# Designing a minibinder against a Brucella DUF1801 protein

The target is a DUF1801 domain-containing protein from Brucella.

Target sequence: MSSIKVDALLEGVREFHNEQFDTVQRLREMVLASGDPVREHVKFGGILFSARADFCGIFSFKDHLNLEFSHGATFLDPYGLLRGAGSLRRHIRLQQFSDIESKHVSYYIRIARQIADH

Starting binder sequence: MTEKEKKVFEDIKKQLIQAIEDFDMSPDDIAIAANFLKYIEGMNEEEQKEEFKEFIEELKKEYGR

A model of the two together, with the target as the first chain:
Amino acid sequence: MSSIKVDALLEGVREFHNEQFDTVQRLREMVLASGDPVREHVKFGGILFSARADFCGIFSFKDHLNLEFSHGATFLDPYGLLRGAGSLRRHIRLQQFSDIESKHVSYYIRIARQIADH
Amino acid sequence: MTEKEKKVFEDIKKQLIQAIEDFDMSPDDIAIAANFLKYIEGMNEEEQKEEFKEFIEELKKEYGR
């Protein structure tokens, strides 16, 4: 299920960024449910999710979360919410729990998973 | 933190600052790099080097190195 390192990272979020904790847990649930298998691990200070390779990650900052997509530059972005300047990585900035719905997170997770399967 | 660990950490920090400048990294990626430094600060030198090696390789891949 979750590793010791993932549990420790989540405990840090609960302790130091408590307002983000429910959002992180919901994002984790959504990504883990996006396909079988999806594995999670800690890398670069965030929670990374892999199928064949890493495709998605959650990074906690002082006042927001980034939901990062390893190949986000290849996504169809009808809502214009993807941020990032690199060749492949893009992310969505989340500032509160309601952003999960209002920023169409389920769409972005779905397309990220479809691309990761391909 | 031992003197050795402090030296390794400061070297990693200098290399990341150089990468930020060399790649003209976005503000969002600069924030990720700062968060990365905070994440590794409590690790021993061997762990810090391993984490940094992987992180810098991802940055080079992202910015076309």

Every structure and every effect on binding described here is a computational prediction, not a measurement.

Round 1. The substitution is E62→I, in helix 3 of the starting binder, which has no reliable placement on the target and so no contacts to assign. The variant ranks worse. It cannot be placed either, leaving the loss unexplained. The starting design remains the parent, the best design so far and the one each round builds on.

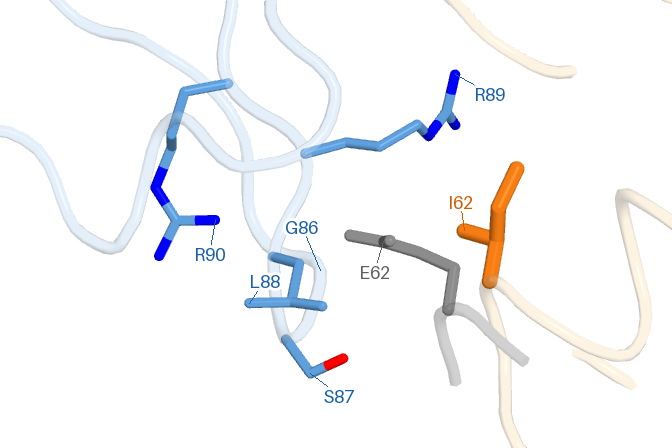
E62→I near target residues G86 to R90, with the old side chain in gray, the new one in orange and the target in blue. Each close-up shows one of several predicted models, with close polar atoms joined by dashes; a bond that most other predictions lack is treated as absent in the text.

Round 2. F36→N trades an aromatic ring for a small amide in helix 2 of the still unplaced binder. The prediction is about level, and the parent stays. N36 does settle against target F44, but that contact brings no clear advantage.

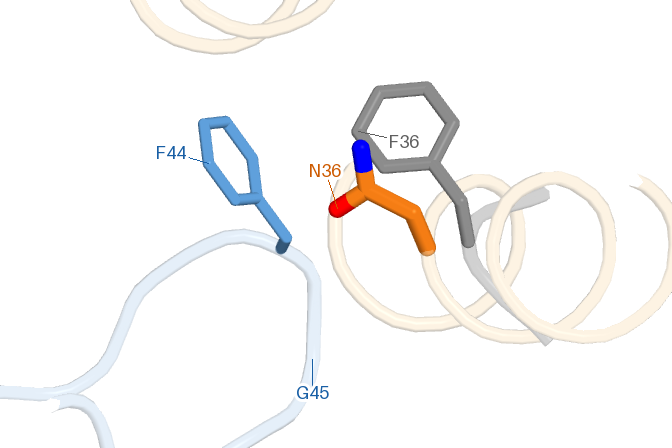
F36→N beside target F44 and G45.

Round 3. Y39→T shrinks another helix 2 aromatic whose contacts are uncertain. This is a predicted gain, and the variant becomes the parent. The binder now has a defined position, although T39 itself makes no consistent contact. Removing the bulky tyrosine may let the rest of the helix seat itself.

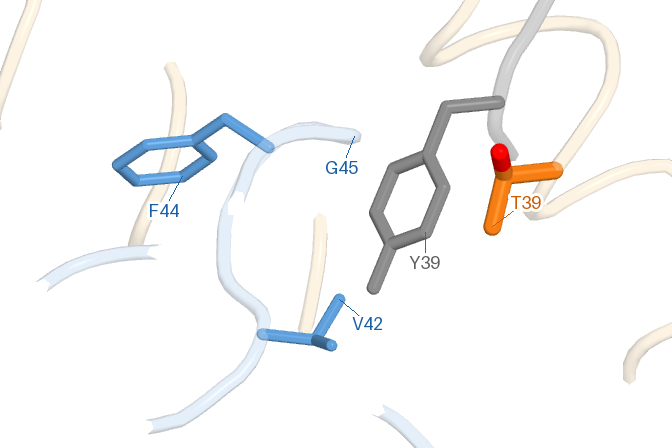
Y39→T with target V42, F44 and G45.

Round 4. T39→F puts a ring back where threonine has no lasting hold on the target. It comes out behind in the prediction. The placement becomes uncertain again, which suggests that this version of the interface struggles to fit a large aromatic here, with or without a hydroxyl.

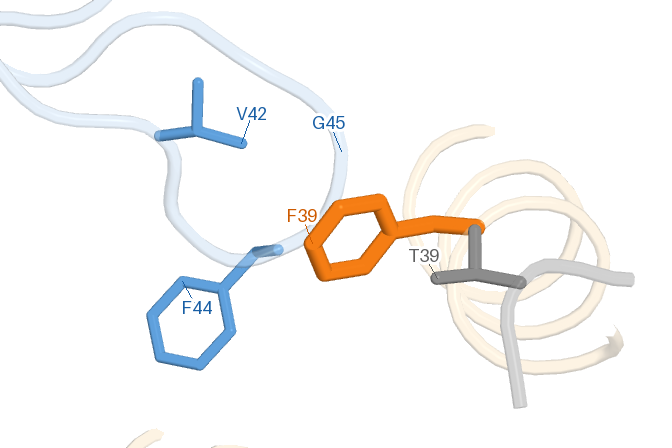
T39→F with target V42, F44 and G45.

Round 5. E62→D shortens an acid that now lies against target G86 and R89, hydrogen bonding to the S87 backbone and forming a salt bridge with R89. The change is predicted to be harmless but no better, and is not kept. D62 preserves the salt bridge and bonds to the target backbone at S87, L88 and R89. Either acid seems able to serve this loop.

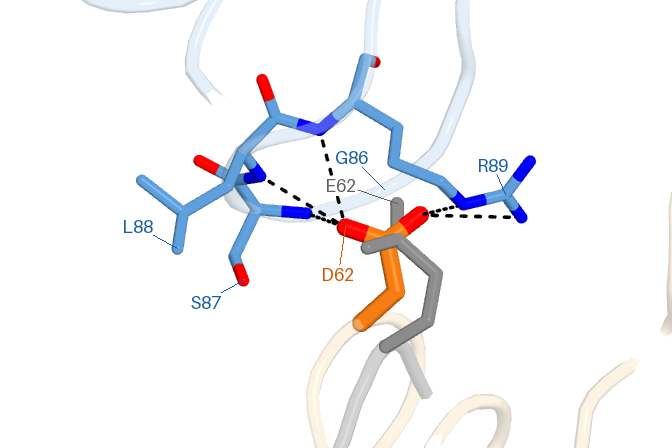
E62→D at the target loop from G86 to R89.

Round 6. A31→E and I32→L in helix 2 arrive with E58→M in helix 3. In the parent, A31 touches target F61, I32 touches target F59 and F61, and E58 rests on target F44. The result is a large predicted gain and a new parent. E31 keeps the F61 contact and adds a hydrogen bond to target H64, L32 sits on F59, and M58 lies along target R89. Binder D28 also leaves target F61, H64 and N66 for a salt bridge with R83 and a hydrogen bond with H91. The two acids plausibly cover more of the target's polar groups in this arrangement, though no single substitution can take the credit.

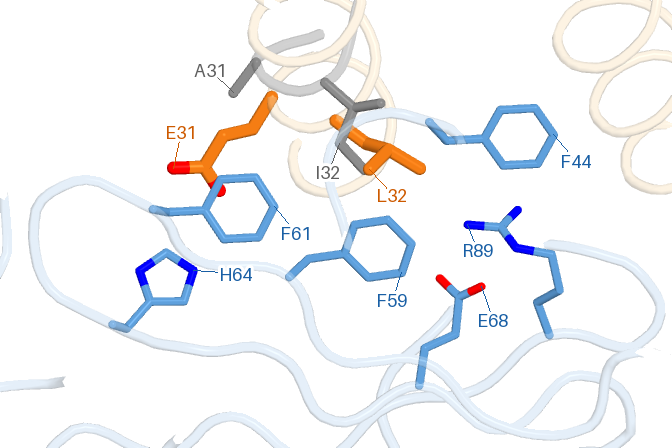
I32→L and A31→E among target residues including F59, F61 and H64.

Round 7. D28→Q, F55→L and E62→F are made together. D28 holds target R83 and H91, F55 in helix 3 leans on target F44, and E62 grips the target loop from G86 to R89. The variant ranks far worse. It no longer docks reliably, probably because neutral side chains cannot replace the salt bridges to the arginines, although the smaller residue at binder position 55 may contribute.

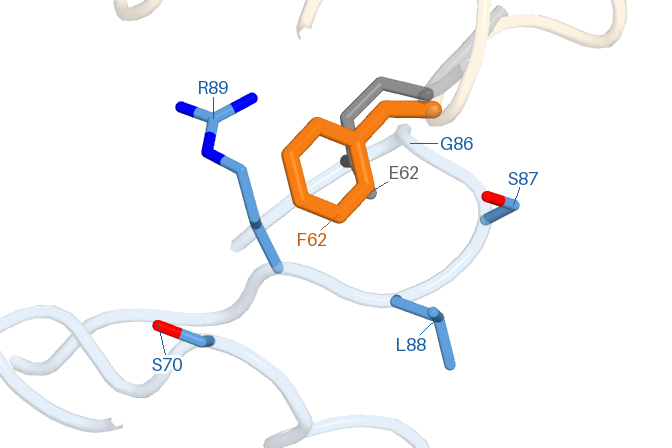
E62→F, with the variant laid onto the parent's pose, near target S70 and G86 to R89.

Round 8. S26→Y alters a binder loop residue that grazes target A85. With it come E31→A, at the contact with target F61 and H64, and F36→H, at the contact with target F44. Together they are a predicted loss. Y26 reaches target G84, A85 and H91, but A31 cannot bond to H64, H36 lets go of F44, and binder D28 returns to its earlier partners. The added tyrosine surface apparently does not make up for what is lost.

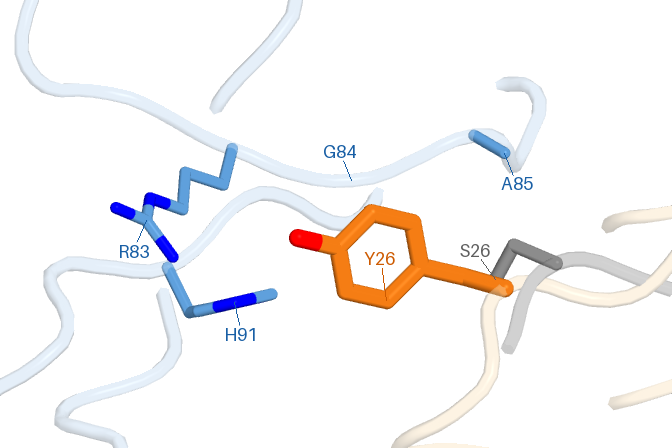
S26→Y near target R83, G84, A85 and H91.

Round 9. E62→K reverses the charge of the residue that pairs with target R89 and bonds to the neighboring backbone. On its own, it is predicted to be very harmful. K62 only brushes target E68 and G86, and binder D28 slips away from target R83 and H91. A loop offering backbone NH groups and an arginine suits a carboxylate, and lysine likely satisfies neither feature.

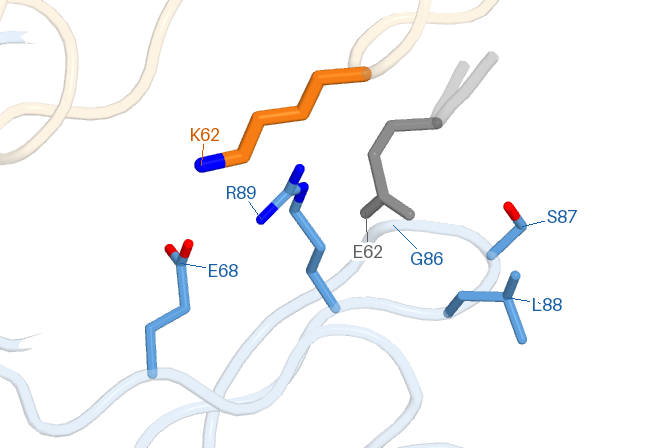
E62→K with target E68 and G86 to R89.

Round 10. E54→R reverses another helix 3 charge, one that forms a salt bridge with target K43 and touches F44. The ranking hardly moves, so the parent stays. R54 lies against both residues despite sharing K43's charge, and binder M58 gains contact with F44. Either this salt bridge matters little or the extra packing offsets its loss.

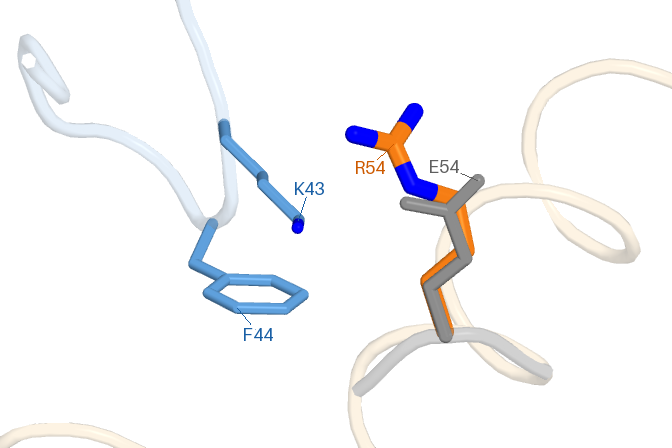
E54→R beside target K43 and F44.

Round 11. M58→W enlarges the side chain lying along target R89. The prediction puts it behind the parent. W58 touches target F44 and E68 as well as R89, yet binder D28 loses its salt bridge to target R83. The rigid ring may nudge the binder enough to disturb a pairing elsewhere.

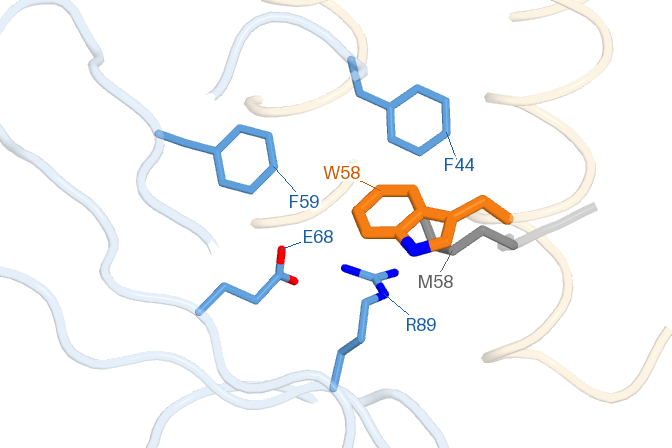
M58→W among target F44, F59, E68 and R89.

Round 12. D28→E, F36→Q and T39→V all fall in helix 2. D28 engages target R83 and H91, F36 meets target F44, and T39 in this parent rests on target G45. A large predicted loss follows. E28 still touches H91 but makes neither the salt bridge nor the hydrogen bond, Q36 stays on F44, and V39 only skims G45. Binder E31 also loses its bond to target H64. The acid's length may matter at position 28, but the other changes cloud that reading.

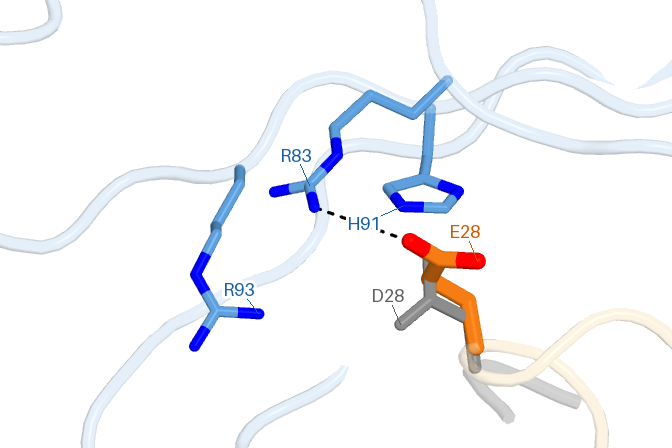
D28→E near target R83, H91 and R93.

Round 13. E31→A, L32→T and M58→E change the residues that meet, respectively, target F61 and H64, target F59, and target R89. This variant comes out far behind in the prediction. A31 keeps only F61, T32 leaves F59 for glancing contacts, E58 moves to target F44, and binder D28 abandons target R83 and H91. This largely undoes round 6, and threonine is probably too small and polar to cover F59 as leucine does.

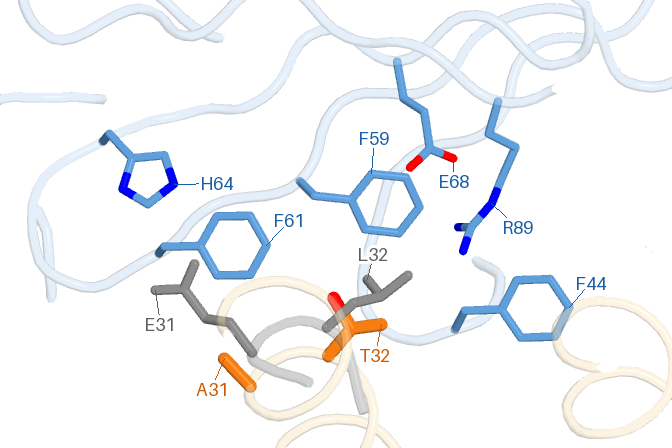
L32→T and E31→A among target residues including F44, F59, F61 and H64.

Round 14. D28→V and E31→A replace the acids that bond to target R83, H91 and H64, while N35→L changes a helix 2 neighbor of target F61. The set ranks far below the parent. The binder shifts, with L35 spreading over target G45, F59 and F61, V28 resting on H91, and A31 hardly reaching F61. Hydrophobic contact seems a poor replacement for the directional bonds that orient this helix.

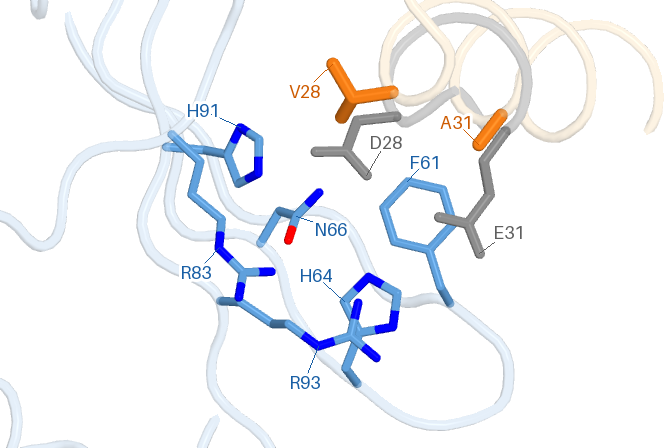
D28→V and E31→A near target residues including F61, H64, R83 and H91.

Round 15. T39→F repeats the substitution of round 4 on the current parent, where threonine touches target G45. It is predicted to be helpful and is carried forward. F39 covers target V42, F44 and G45, a good surface for an aromatic ring. Only the round 6 substitutions separate the two parents, so they presumably position the helix to make room for it. The same substitution can fare differently once its surroundings change.

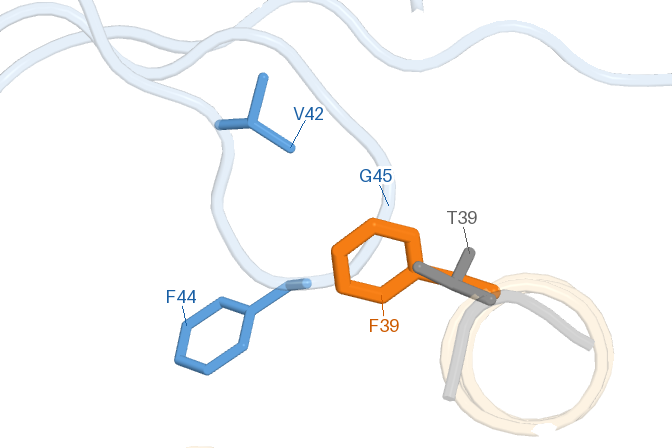
T39→F beside target V42, F44 and G45.

Round 16. E31→S puts a short hydroxyl side chain in place of the glutamate that lies on target F61 and bonds to H64. The outcome is a predicted loss. S31 still touches F61, but the hydrogen bond is gone, most likely because serine cannot reach the histidine.

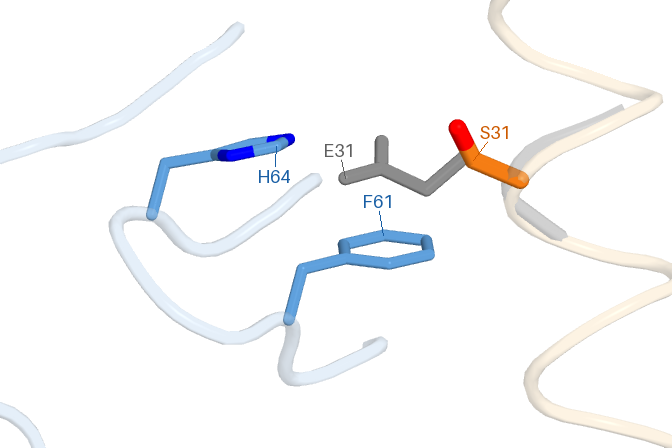
E31→S with target F61 and H64.

Round 17. E31→N offers an amide to the same target pair, F61 and H64. It also ranks worse. N31 keeps F61 and misses H64, and binder D28 loses its salt bridge with target R83. Together with round 16, this suggests that polarity is not enough here, and that glutamate's length, charge or both are needed.

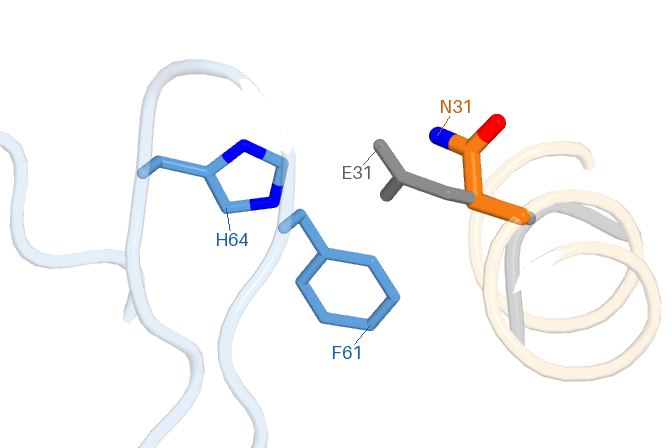
E31→N with target F61 and H64.

Round 18. F9→Y in helix 1 joins E51→K and E62→D in helix 3. F9 has no regular target partner, E51 grazes target F44, and E62 holds the target loop from G86 to R89. The combination comes out ahead in the prediction and becomes the parent. Y9 stays off the interface, D62 retains the backbone bonds and the R89 salt bridge, and binder K61 gains contact with target L88. However, K51 sits near the like charge of target K5, and binder E54 loses target K43 and F44. The shorter acid may draw the loop closer, but E62→D alone is neutral in round 5, so the source of the gain is unclear.

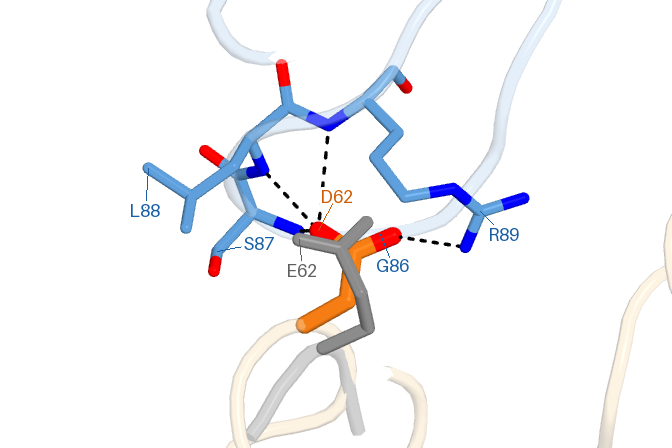
E62→D beside target G86, S87, L88 and R89.

Round 19. D29→S, F39→Y and Y63→E span helices 2 and 3. D29 forms a salt bridge with target R89, F39 covers target V42, F44 and G45, and Y63 lightly touches target A85. The predicted loss is large. S29 and E63 make no lasting contact, while Y39 keeps the ring's partners. Binder D28 also loses its bonds to target R83 and H91, and binder K61 leaves target L88. Removing the D29 salt bridge is a plausible cause, though it is not tested alone.

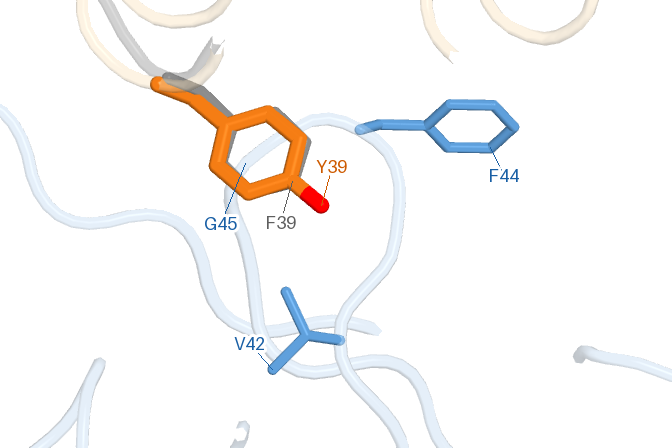
F39→Y with target V42, F44 and G45.

The best design overall is the one from round 18. It carries F9→Y, A31→E, I32→L, Y39→F, E51→K, E58→M and E62→D, ranks far better than the start, and has a confidently predicted interface.

Final binder sequence: MTEKEKKVYEDIKKQLIQAIEDFDMSPDDIELAANFLKFIEGMNEEEQKEKFKEFIEMLKKDYGR

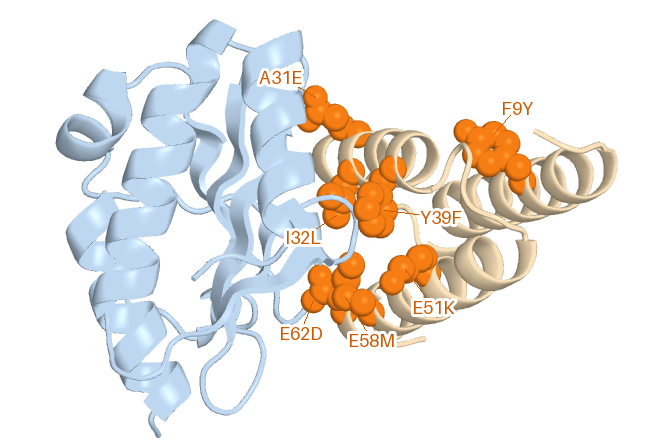
The final complex, with the target in pale blue, the binder in pale orange and side chains that differ from the start as orange spheres.

Against this target, the predictions favor well-placed acids around a hydrophobic center. Binder position 62 needs aspartate or glutamate to meet target R89 and the backbone of its loop. On helix 2, glutamate at 31 reaches target H64 where shorter polar residues fail. The favored arrangement also pairs binder D28 with target R83 and H91, and binder D29 with target R89, although these two are only ever changed alongside other residues.

The target's exposed phenylalanines take most of the packing. Binder L32 meets F59, binder E31 and N35 meet F61, and binder F36, F39, F55 and M58 gather around F44. Phenylalanine at 39 is favored only in the design that already has E31, L32 and M58.

The predictions argue against a positive or hydrophobic residue at binder position 62, a short side chain at 31, tryptophan at 58, and combinations that strip the acids from helix 2. Extra contact is no predicted gain when it costs the polar bonds that appear to hold the binder in place.